The target was Fe2+ transport system protein A from Pleurocapsales.

Target sequence: MLTQGFTVQYSPLDFLATKTQGVIMAIRNKDERVVKKLLAMGVHKGMHITLEQRFPSFLIKVGRTRIAIDRDIARSIKVRVIGK

Starting antibody Fv, each chain numbered sequentially: VH: EVHLQQSGPELVKPGASVKMSCKTSGYTFTSYDMHWMKQSHGKSLEWIGGIFLKKDDITYNQKFKVRATLTVGRSSSTAYMDLRSLTSEDSAVYYCVRAVNKKDKDKLVWGAGTTVTVSS VL: DIVLTQSPGSLTVSLGQRATISCRASESLYGFDVDYLHWYQQKPGQSPKLLIYRASNLDFGIPARFNGSGSGTDFALTINPVEADDVATYFCQQGLLTPVTFGGGTKLEIK

Predicted starting complex, target first:
């Protein structure tokens, strides 16, 4: 029985170094409008994501979508890192 | 309250190097990015580069990459910028800059600046 | 690099008049639901002071006589009415893409 000790590690996007690649594991934001707009732009669980820039905004690339988001939205995107 | 205390003015000759400091307090140093800006007298500002301390992620403006080096002293919560091979074009005020942690998501906190004067 | 073109380079107004400063970006500053264009005031010997963030939002403690407007590539800072304390240089700054860039500045003077 495994009750504790192993979890899938993932990070908020705003904790990642530039050029980090990963898979979106969750989007957790209390504002449903933000989640819906991300979905409409193709940014959702299961997609590969690259953090291209941390400053002056967080620039993400997901599929063909490249958008600049603020830190609160970046923090909402939980990522399992797969490489750089 | 967040404080950025920058080192005092520098008067140097062409070809010299300077290393300036930005001592921080009032926040968790390693959790945020630290950036440096240059402003020549009567001119606009230029971004030099920045460090995300949690990941040692350093980015430079290509214009400054060859001559600028950004480092940190973690135990002293101090950011440093080293500028090499100075010319008169490097005479400027240099600011350290950091984002405020709370509700002011895009707000930058500016140091008072370090004046560098390069004269022969 | 995103180029920000401010106009005018200098502006002289009487106390109580309206001052308008424009900032044009070489490409759209629209990101996720906001325009990443900010306005700063700088007085001699001081670091820049944020006035307006994300095109139109007043920073805490900034008087309502400061107003930011515009979207996409065209932005304006309006000061109405101009007061003696407003003598300064004003910069727009784009917060969308690295490298961060600033406009050339507009010097406001009162006659």
């Amino acid at each position: 029985m495994l009750t504790q000790g192993f979890t899938v590690q993932y990070s908020p996007l705003d904790f990642l170094a530039t050029k980090t690649q990963g898979v979106i594991m969750a989007i957790r934001n209390k504002d449903e409008r933000v989640v819906k707009k991300l979905l409409a732009m193709g940014v959702h669980k299961g997609m590969h994501i690259t953090l291209e820039q941390r400053f002056p905004s967080f620039l993400i690339k997901v599929g063909r979508t490249r958008i600049a988001i603020d830190r609160d939205i970046a923090r909402s995107i939980k990522v399992r890192v797969i490489g750089k | 309250e967040v404080h950025l205390q920058q080192s005092g003015p520098e008067l140097v000759k062409p070809g010299a190097s300077v290393k300036m400091s930005c001592k921080t307090s009032g926040y968790t140093f390693t959790s945020y990015d630290m950036h440096w800006m240059k402003q020549s007298h009567g001119k606009s500002l230029e971004w030099i580069g920045g460090i995300f301390l949690k990941k040692d992620d350093i980015t430079y403006n290509q214009k400054f990459k060859v001559r600028a080096t950004l480092t940190v002293g973690r135990s002293s919560s101090t950011a440093y910028m080293d500028l090499r091979s100075l010319t008169s074009e490097d005479s400027a005020v240099y600011y350290c800059v950091r984002a405020v942690n709370k509700k002011d998501k895009d707000k930058l906190v500016w140091g008072a600046g370090t004046t560098v004067t390069v004269s022969s | 690099d995103i180029v920000l073109t401010q106009s005018p380079g200098s502006l002289t107004v009487s106390l109580g008049q309206r001052a308008t400063i424009s900032c044009r970006a070489s490409e759209s500053l629209y990101g996720f639901d906001v325009d990443y264009l900010h306005w700063y005031q700088q007085k001699p010997g001081q670091s820049p002071k944020l006035l307006i963030y994300r095109a139109s939002n007043l920073d805490f403690g900034i008087p309502a006589r400061f107003n930011g407007s515009g979207s996409g590539t065209d932005f304006a800072l309006t000061i109405n009415p101009v007061e003696a304390d407003d003598v300064a240089t004003y910069f727009c700054q784009q917060g969308l893409l690295t490298p961060v860039t600033f406009g050339g500045g507009t010097k406001l003077e009162i006659k």

All structures and outcomes here came from computed predictions of the interface, and no affinity was measured.

The first variant, H:D104G, was a better predicted binder than the starting design (H: and L: mark the antibody's heavy and light chains; unprefixed residues are the target's). In CDR-H3, H:Asp104 had made no steady contact. The glycine grazed Asp72, and H:Asp106 gained a salt bridge to Arg71, although H:Lys105 stopped packing against Asp72. Removing a negative charge near Asp72, or freeing the backbone, may have helped the loop settle against this target helix. The variant became the current lead.

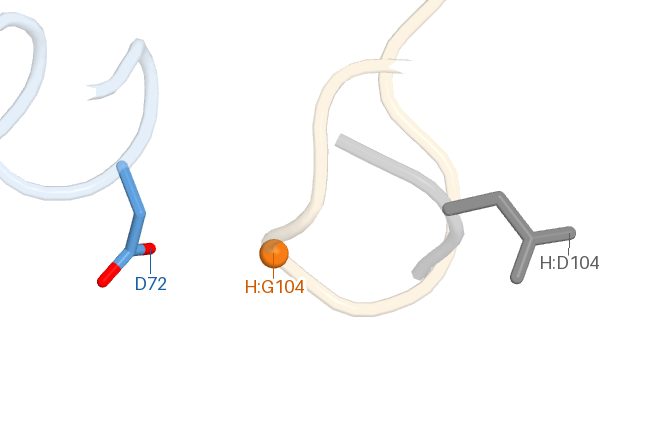
H:D104G near Asp72, with the old binder laid onto the new pose, the old side chain in gray, the new in orange and target residues in blue. Dashes in these pictures mark polar contacts in a single prediction; the text counts only contacts that most of the models share.

L:G31V was predicted to bind worse and was dropped. In CDR-L1, L:Gly31 had only brushed Ala68, whereas valine packed against Ile67 and Ala68 on a target strand. Its neighbor L:Phe32, however, lost both its contact with Val34 and its backbone hydrogen bond to Ala68. The branched side chain probably nudged the loop, costing more than it added.

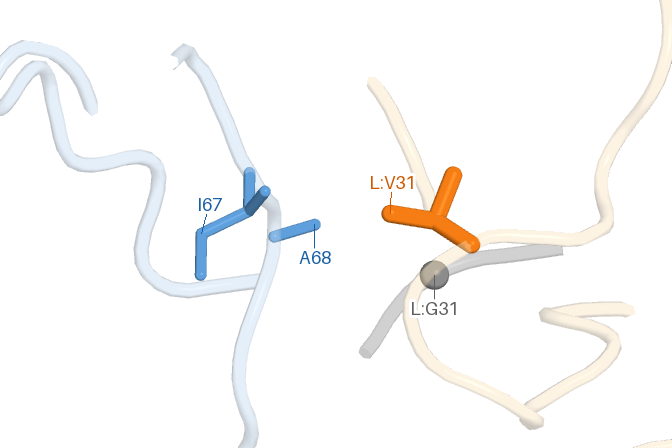
L:G31V beside Ile67 and Ala68.

H:N101V + L:L97M was computed to be strongly unfavorable. H:Asn101 in CDR-H3 had rested on Arg71, and L:Leu97 in CDR-L3 on Leu59. The antibody now took a different pose, with the valine barely reaching Thr3 and the methionine against Tyr10, Pro12 and Lys78. These contacts reflected the relocation and did not reveal which change caused it.

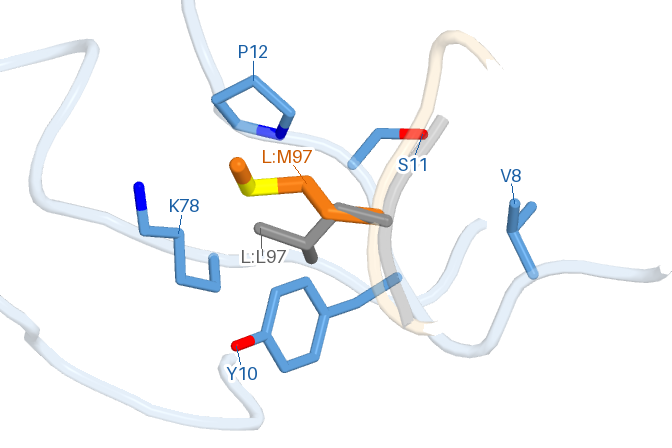
L:L97M with Tyr10, Pro12 and Lys78, the old binder laid onto the new pose.

H:K54R + H:D57L, both in CDR-H2, gave a much poorer predicted binder, also in a different pose. H:Lys54 had packed on Phe15, while the arginine found no steady partner. H:Asp57 had lain against Ala17 and Thr18, hydrogen bonding to both the backbone and side chain of Thr18; the leucine ended up on Val81. Leucine cannot make those bonds, a plausible cause, though this pair alone could not establish it.

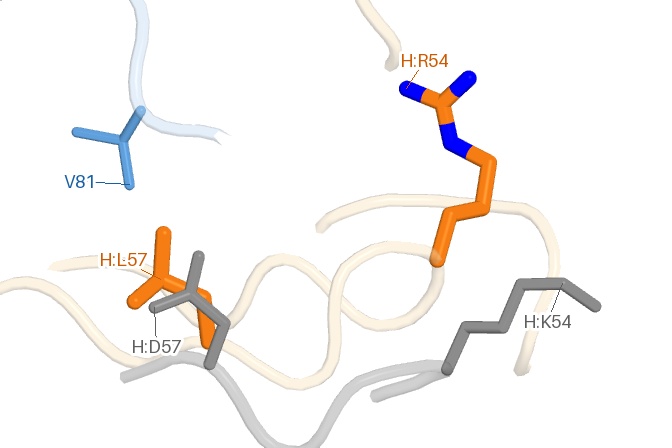
H:K54R + H:D57L with Val81, the old binder laid onto the new pose.

By the model, L:G31L + L:T98F was far less likely to bind. No reliable pose emerged, so there were no new contacts to read. L:Gly31 had been close to Ala68, and L:Thr98 in CDR-L3 had packed on Gln53 and hydrogen bonded to it through its backbone. Either site may have lacked room for a large side chain.

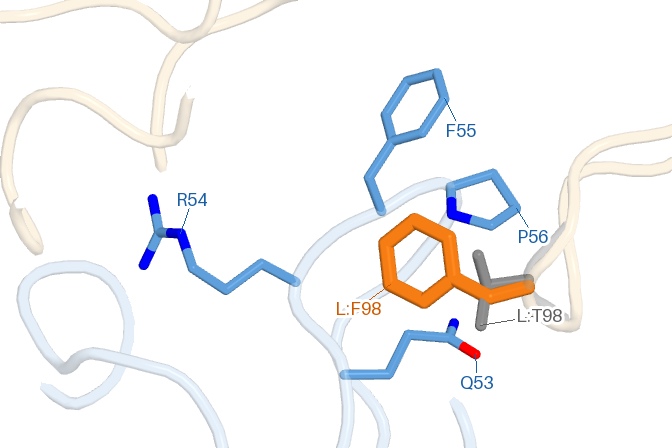
L:T98F near Gln53, Phe55 and Pro56, the variant laid onto the earlier design's pose.

L:Y36R was predicted to bind better. This CDR-L1 tyrosine had packed on Ala68 and Ile69 and hydrogen bonded to the backbones of Ala68 and Asp70. Arginine kept the Ala68 bond and the Ile69 packing, and formed a salt bridge with Asp70. Nearby, L:Asp33 gained packing on Lys37, while L:Phe32 lost its backbone bond to Ala68 and L:Leu96 its packing there. The charge pairing apparently outweighed those losses, and the variant became the current lead.

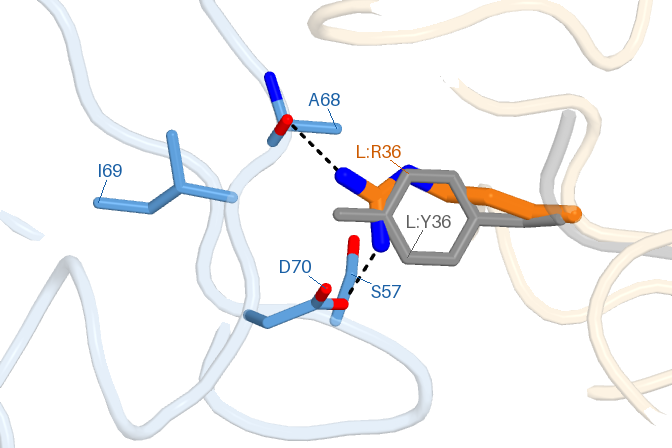
L:Y36R with Ala68, Ile69 and Asp70.

H:Y32R + L:R36W was a poorer predicted binder. In CDR-H1, H:Tyr32 had skimmed Arg71, and its replacement made no steady contact. The tryptophan covered Ser57, Ala68, Ile69 and Asp70, but without the salt bridge or the hydrogen bond to Ala68. Broad packing seemed a poor substitute for polar bonds, although the heavy-chain change may have contributed.

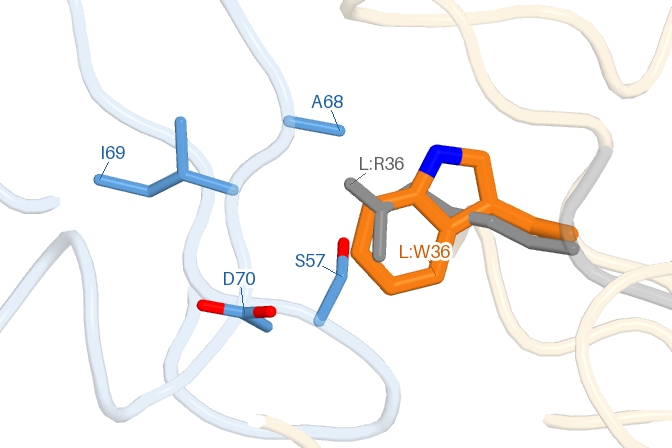
L:R36W against Ser57, Ala68, Ile69 and Asp70.

H:K54R alone left predicted binding about the same and was not kept. Arginine packed on Phe15 as lysine had, so either long, basic side chain seemed to serve. This pointed to H:D57L as the likelier culprit in the earlier pair.

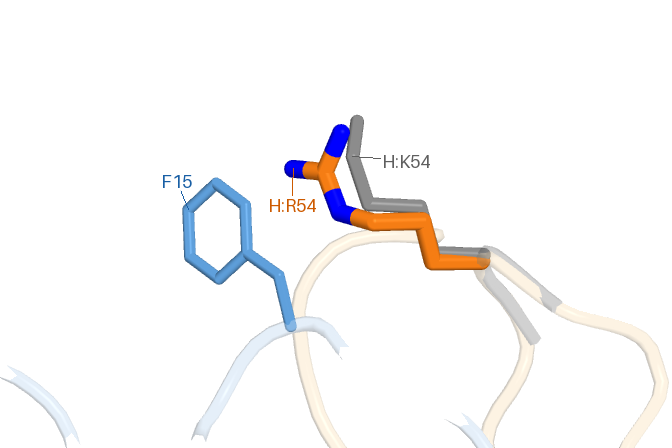
H:K54R against Phe15.

H:T59P + L:T98Y was computed to be highly unfavorable, and the model could not place the antibody with confidence. H:Thr59 in CDR-H2 had only lightly touched Thr18, and L:Thr98 had been bonded to Gln53. Proline may have distorted the backbone, but this was also the second variant with an aromatic ring at L:98 to lose its pose, hinting at limited space there.

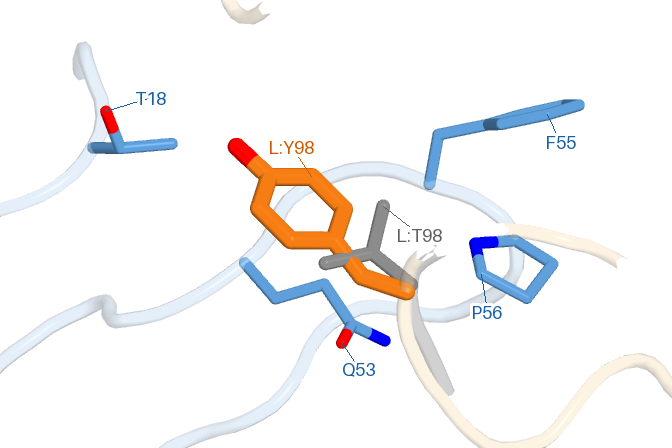
L:T98Y near Gln53, Phe55 and Pro56.

H:F52V was predicted to bind much worse. In CDR-H2, H:Phe52 had spanned Phe15, Leu16 and Arg54, whereas valine reached only Arg54. H:Asp33 also lost a salt bridge to Arg71. Hydrophobicity alone was evidently insufficient, and the ring's size and flat face probably mattered.

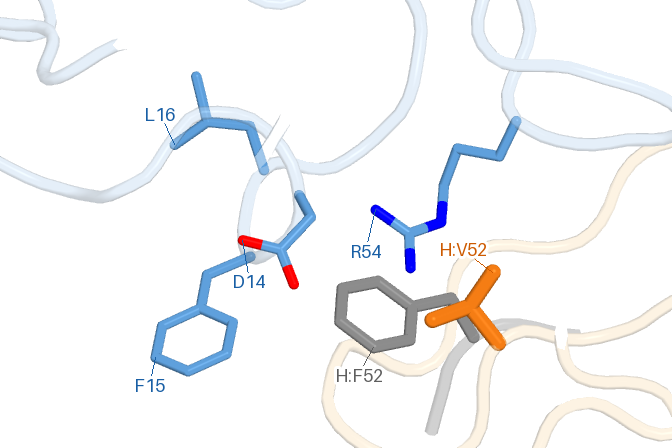
H:F52V with Phe15, Leu16 and Arg54.

With L:L97T, the antibody was far less likely to bind, by the model. In the current lead, L:Leu97 made only glancing contacts with Gln53, Pro56 and Leu59. Threonine formed a hydrogen bond to Gln53, but the pose shifted. Leucine's shape may have helped seat CDR-L3, though such light contacts did not explain the size of the loss.

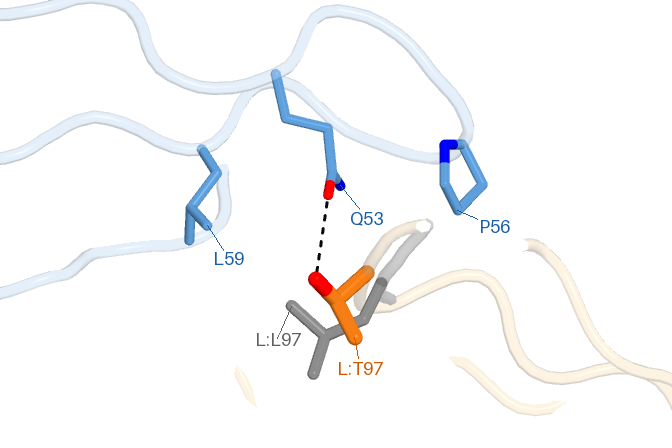
L:L97T near Gln53, Pro56 and Leu59.

H:D57N made a much poorer predicted binder. The aspartate's packing on Ala17 and Thr18 and its hydrogen bonds to Thr18 disappeared, and in a shifted pose the asparagine just brushed Thr20 and Val81. H:Asp33 lost its salt bridge to Arg71, and L:Phe32 its contact with Ile67. Asparagine is nearly the same size as aspartate, so the charged carboxylate, a strong hydrogen-bond acceptor, appeared to be what this target loop required.

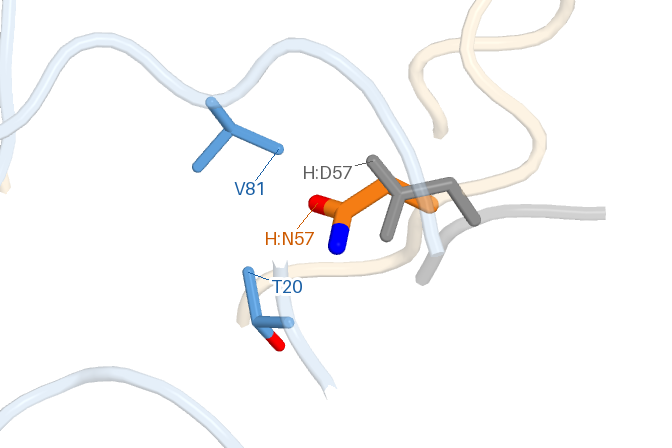
H:D57N near Thr20 and Val81, the old binder laid onto the new pose.

H:D57A was likewise computed to be very unfavorable. Alanine offered Thr18 no side-chain acceptor and, in a different pose, made only faint contact with Val81. This supported the view that H:Asp57 anchored the antibody's orientation.

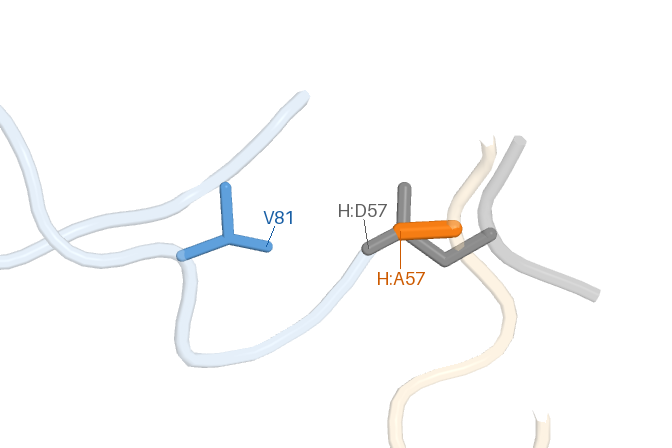
H:D57A near Val81, the old binder laid onto the new pose.

L:G31V + L:R36L was predicted to bind far worse. Valine packed on Ala68, which glycine had only grazed. Leucine gave up the arginine's Asp70 salt bridge, Ala68 hydrogen bond and Ile69 packing, and scarcely reached Ser57. The valine had already been unfavorable alone, and losing the polar bonds probably compounded the cost.

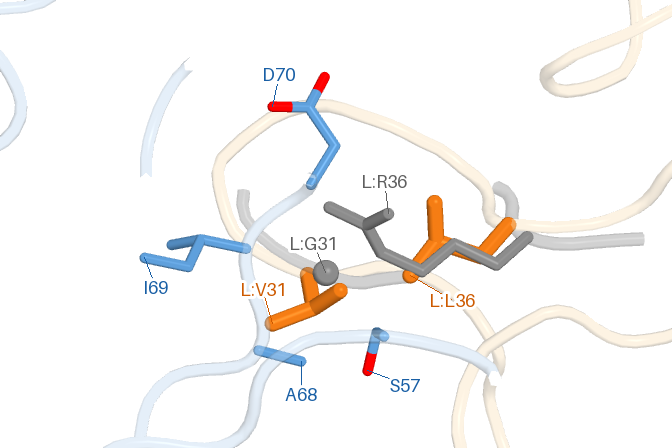
L:G31V + L:R36L with Ser57, Ala68, Ile69 and Asp70.

L:G31S + L:T98S was a better predicted binder and became the current lead. Unlike glycine, L:Ser31 packed on Ala68 and hydrogen bonded to its backbone. L:Ser98 preserved threonine's packing and backbone bond with Gln53. A small hydroxyl side chain plausibly suited the strand at Ala68 better than valine had, but neither serine was tested alone, so the gain belonged to the pair.

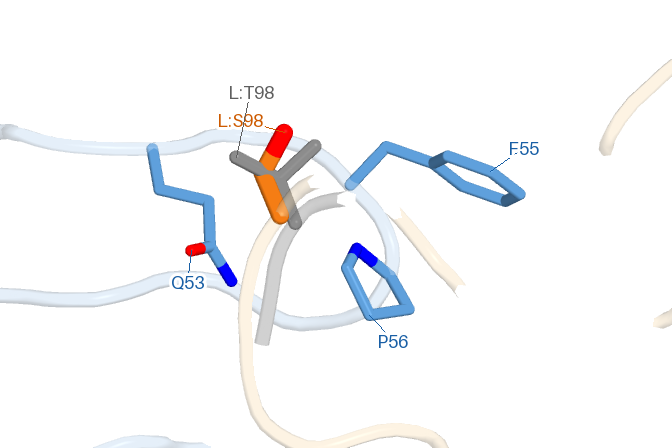
L:T98S with Gln53, Phe55 and Pro56.

H:D57G + L:R36T was much less likely to bind, by the model. The bonds these positions had made to Thr18, Ala68 and Asp70 were gone, and the pose shifted, leaving glycine loosely near Thr20 and Val81 and threonine on Gln9. H:Asp33 lost Arg71, H:Met37 lost Phe55 and H:Lys54 lost Phe15. Two apparent anchors had been removed together, so their shares could not be separated.

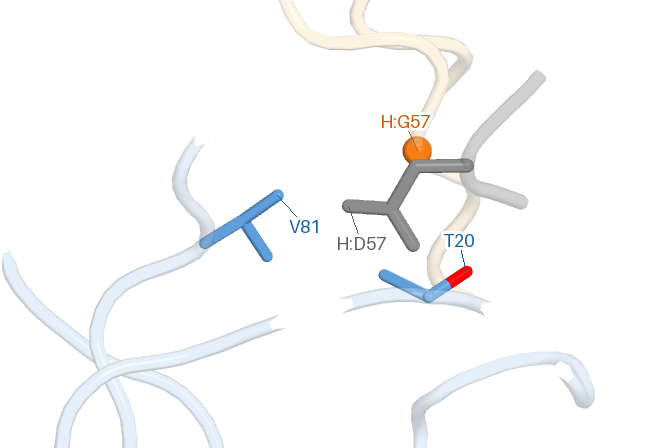
H:D57G near Thr20 and Val81, the old binder laid onto the new pose.

H:K55R + H:N101S was computed to be roughly neutral and was not kept. In CDR-H2, arginine retained lysine's packing on Ala17 and added a hydrogen bond to the Phe15 backbone. Serine traded asparagine's packing on Arg71 for slight contact with Arg71 and Arg75. The effects may have canceled, or both may have been small.

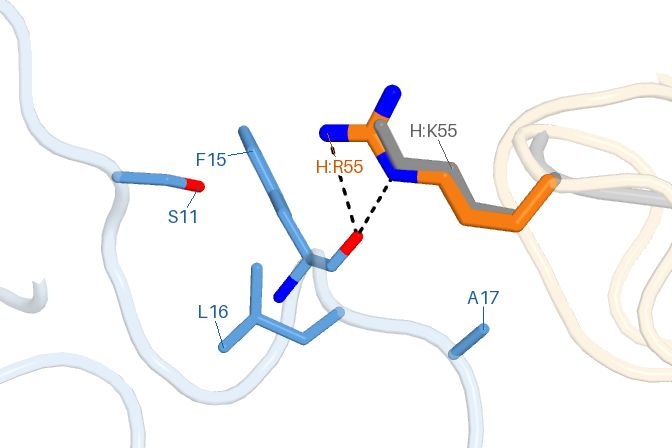
H:K55R with Phe15 and Ala17.

The best design overall carried H:D104G + L:G31S + L:Y36R + L:T98S. It was a far better predicted binder than the start, with a confidently modeled interface.

Final sequence: VH: EVHLQQSGPELVKPGASVKMSCKTSGYTFTSYDMHWMKQSHGKSLEWIGGIFLKKDDITYNQKFKVRATLTVGRSSSTAYMDLRSLTSEDSAVYYCVRAVNKKGKDKLVWGAGTTVTVSS VL: DIVLTQSPGSLTVSLGQRATISCRASESLYSFDVDRLHWYQQKPGQSPKLLIYRASNLDFGIPARFNGSGSGTDFALTINPVEADDVATYFCQQGLLSPVTFGGGTKLEIK

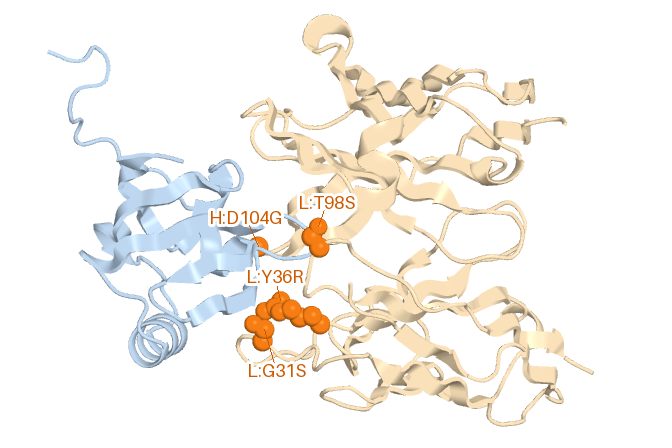
The final complex, with the target in pale blue, the binder in pale orange and side chains that differ from the start as orange spheres.

For this target, the predictions favored an aspartate at H:57 for Thr18, a large aromatic at H:52 for Phe15, Leu16 and Arg54, and an arginine at L:36 to bond with Ala68 and Asp70. They also favored glycine at H:104 beside Asp72, leucine at L:97 near Leu59, and serines, tested together, at L:31 and L:98. Either lysine or arginine suited H:54.

Other contacts in the final model were never varied. L:Phe32 lay against a largely hydrophobic patch including Leu38, Met41, Ile67, Ile69 and Ile73, and H:His35, H:Met37, H:Trp47, H:Leu108 and L:Val100 surrounded Phe55. Salt bridges joined H:Asp33 to Arg54 and Arg71, H:Asp106 to Arg71, L:Asp33 to Lys37, and L:Arg54 to Asp70.

The predictions argued against replacing H:Asp57, even with asparagine, and against valine at H:52 or L:31 and threonine at L:97. On the weaker evidence of paired changes, they also disfavored aromatic rings at L:98 and side chains at L:36 that gave up its polar bonds.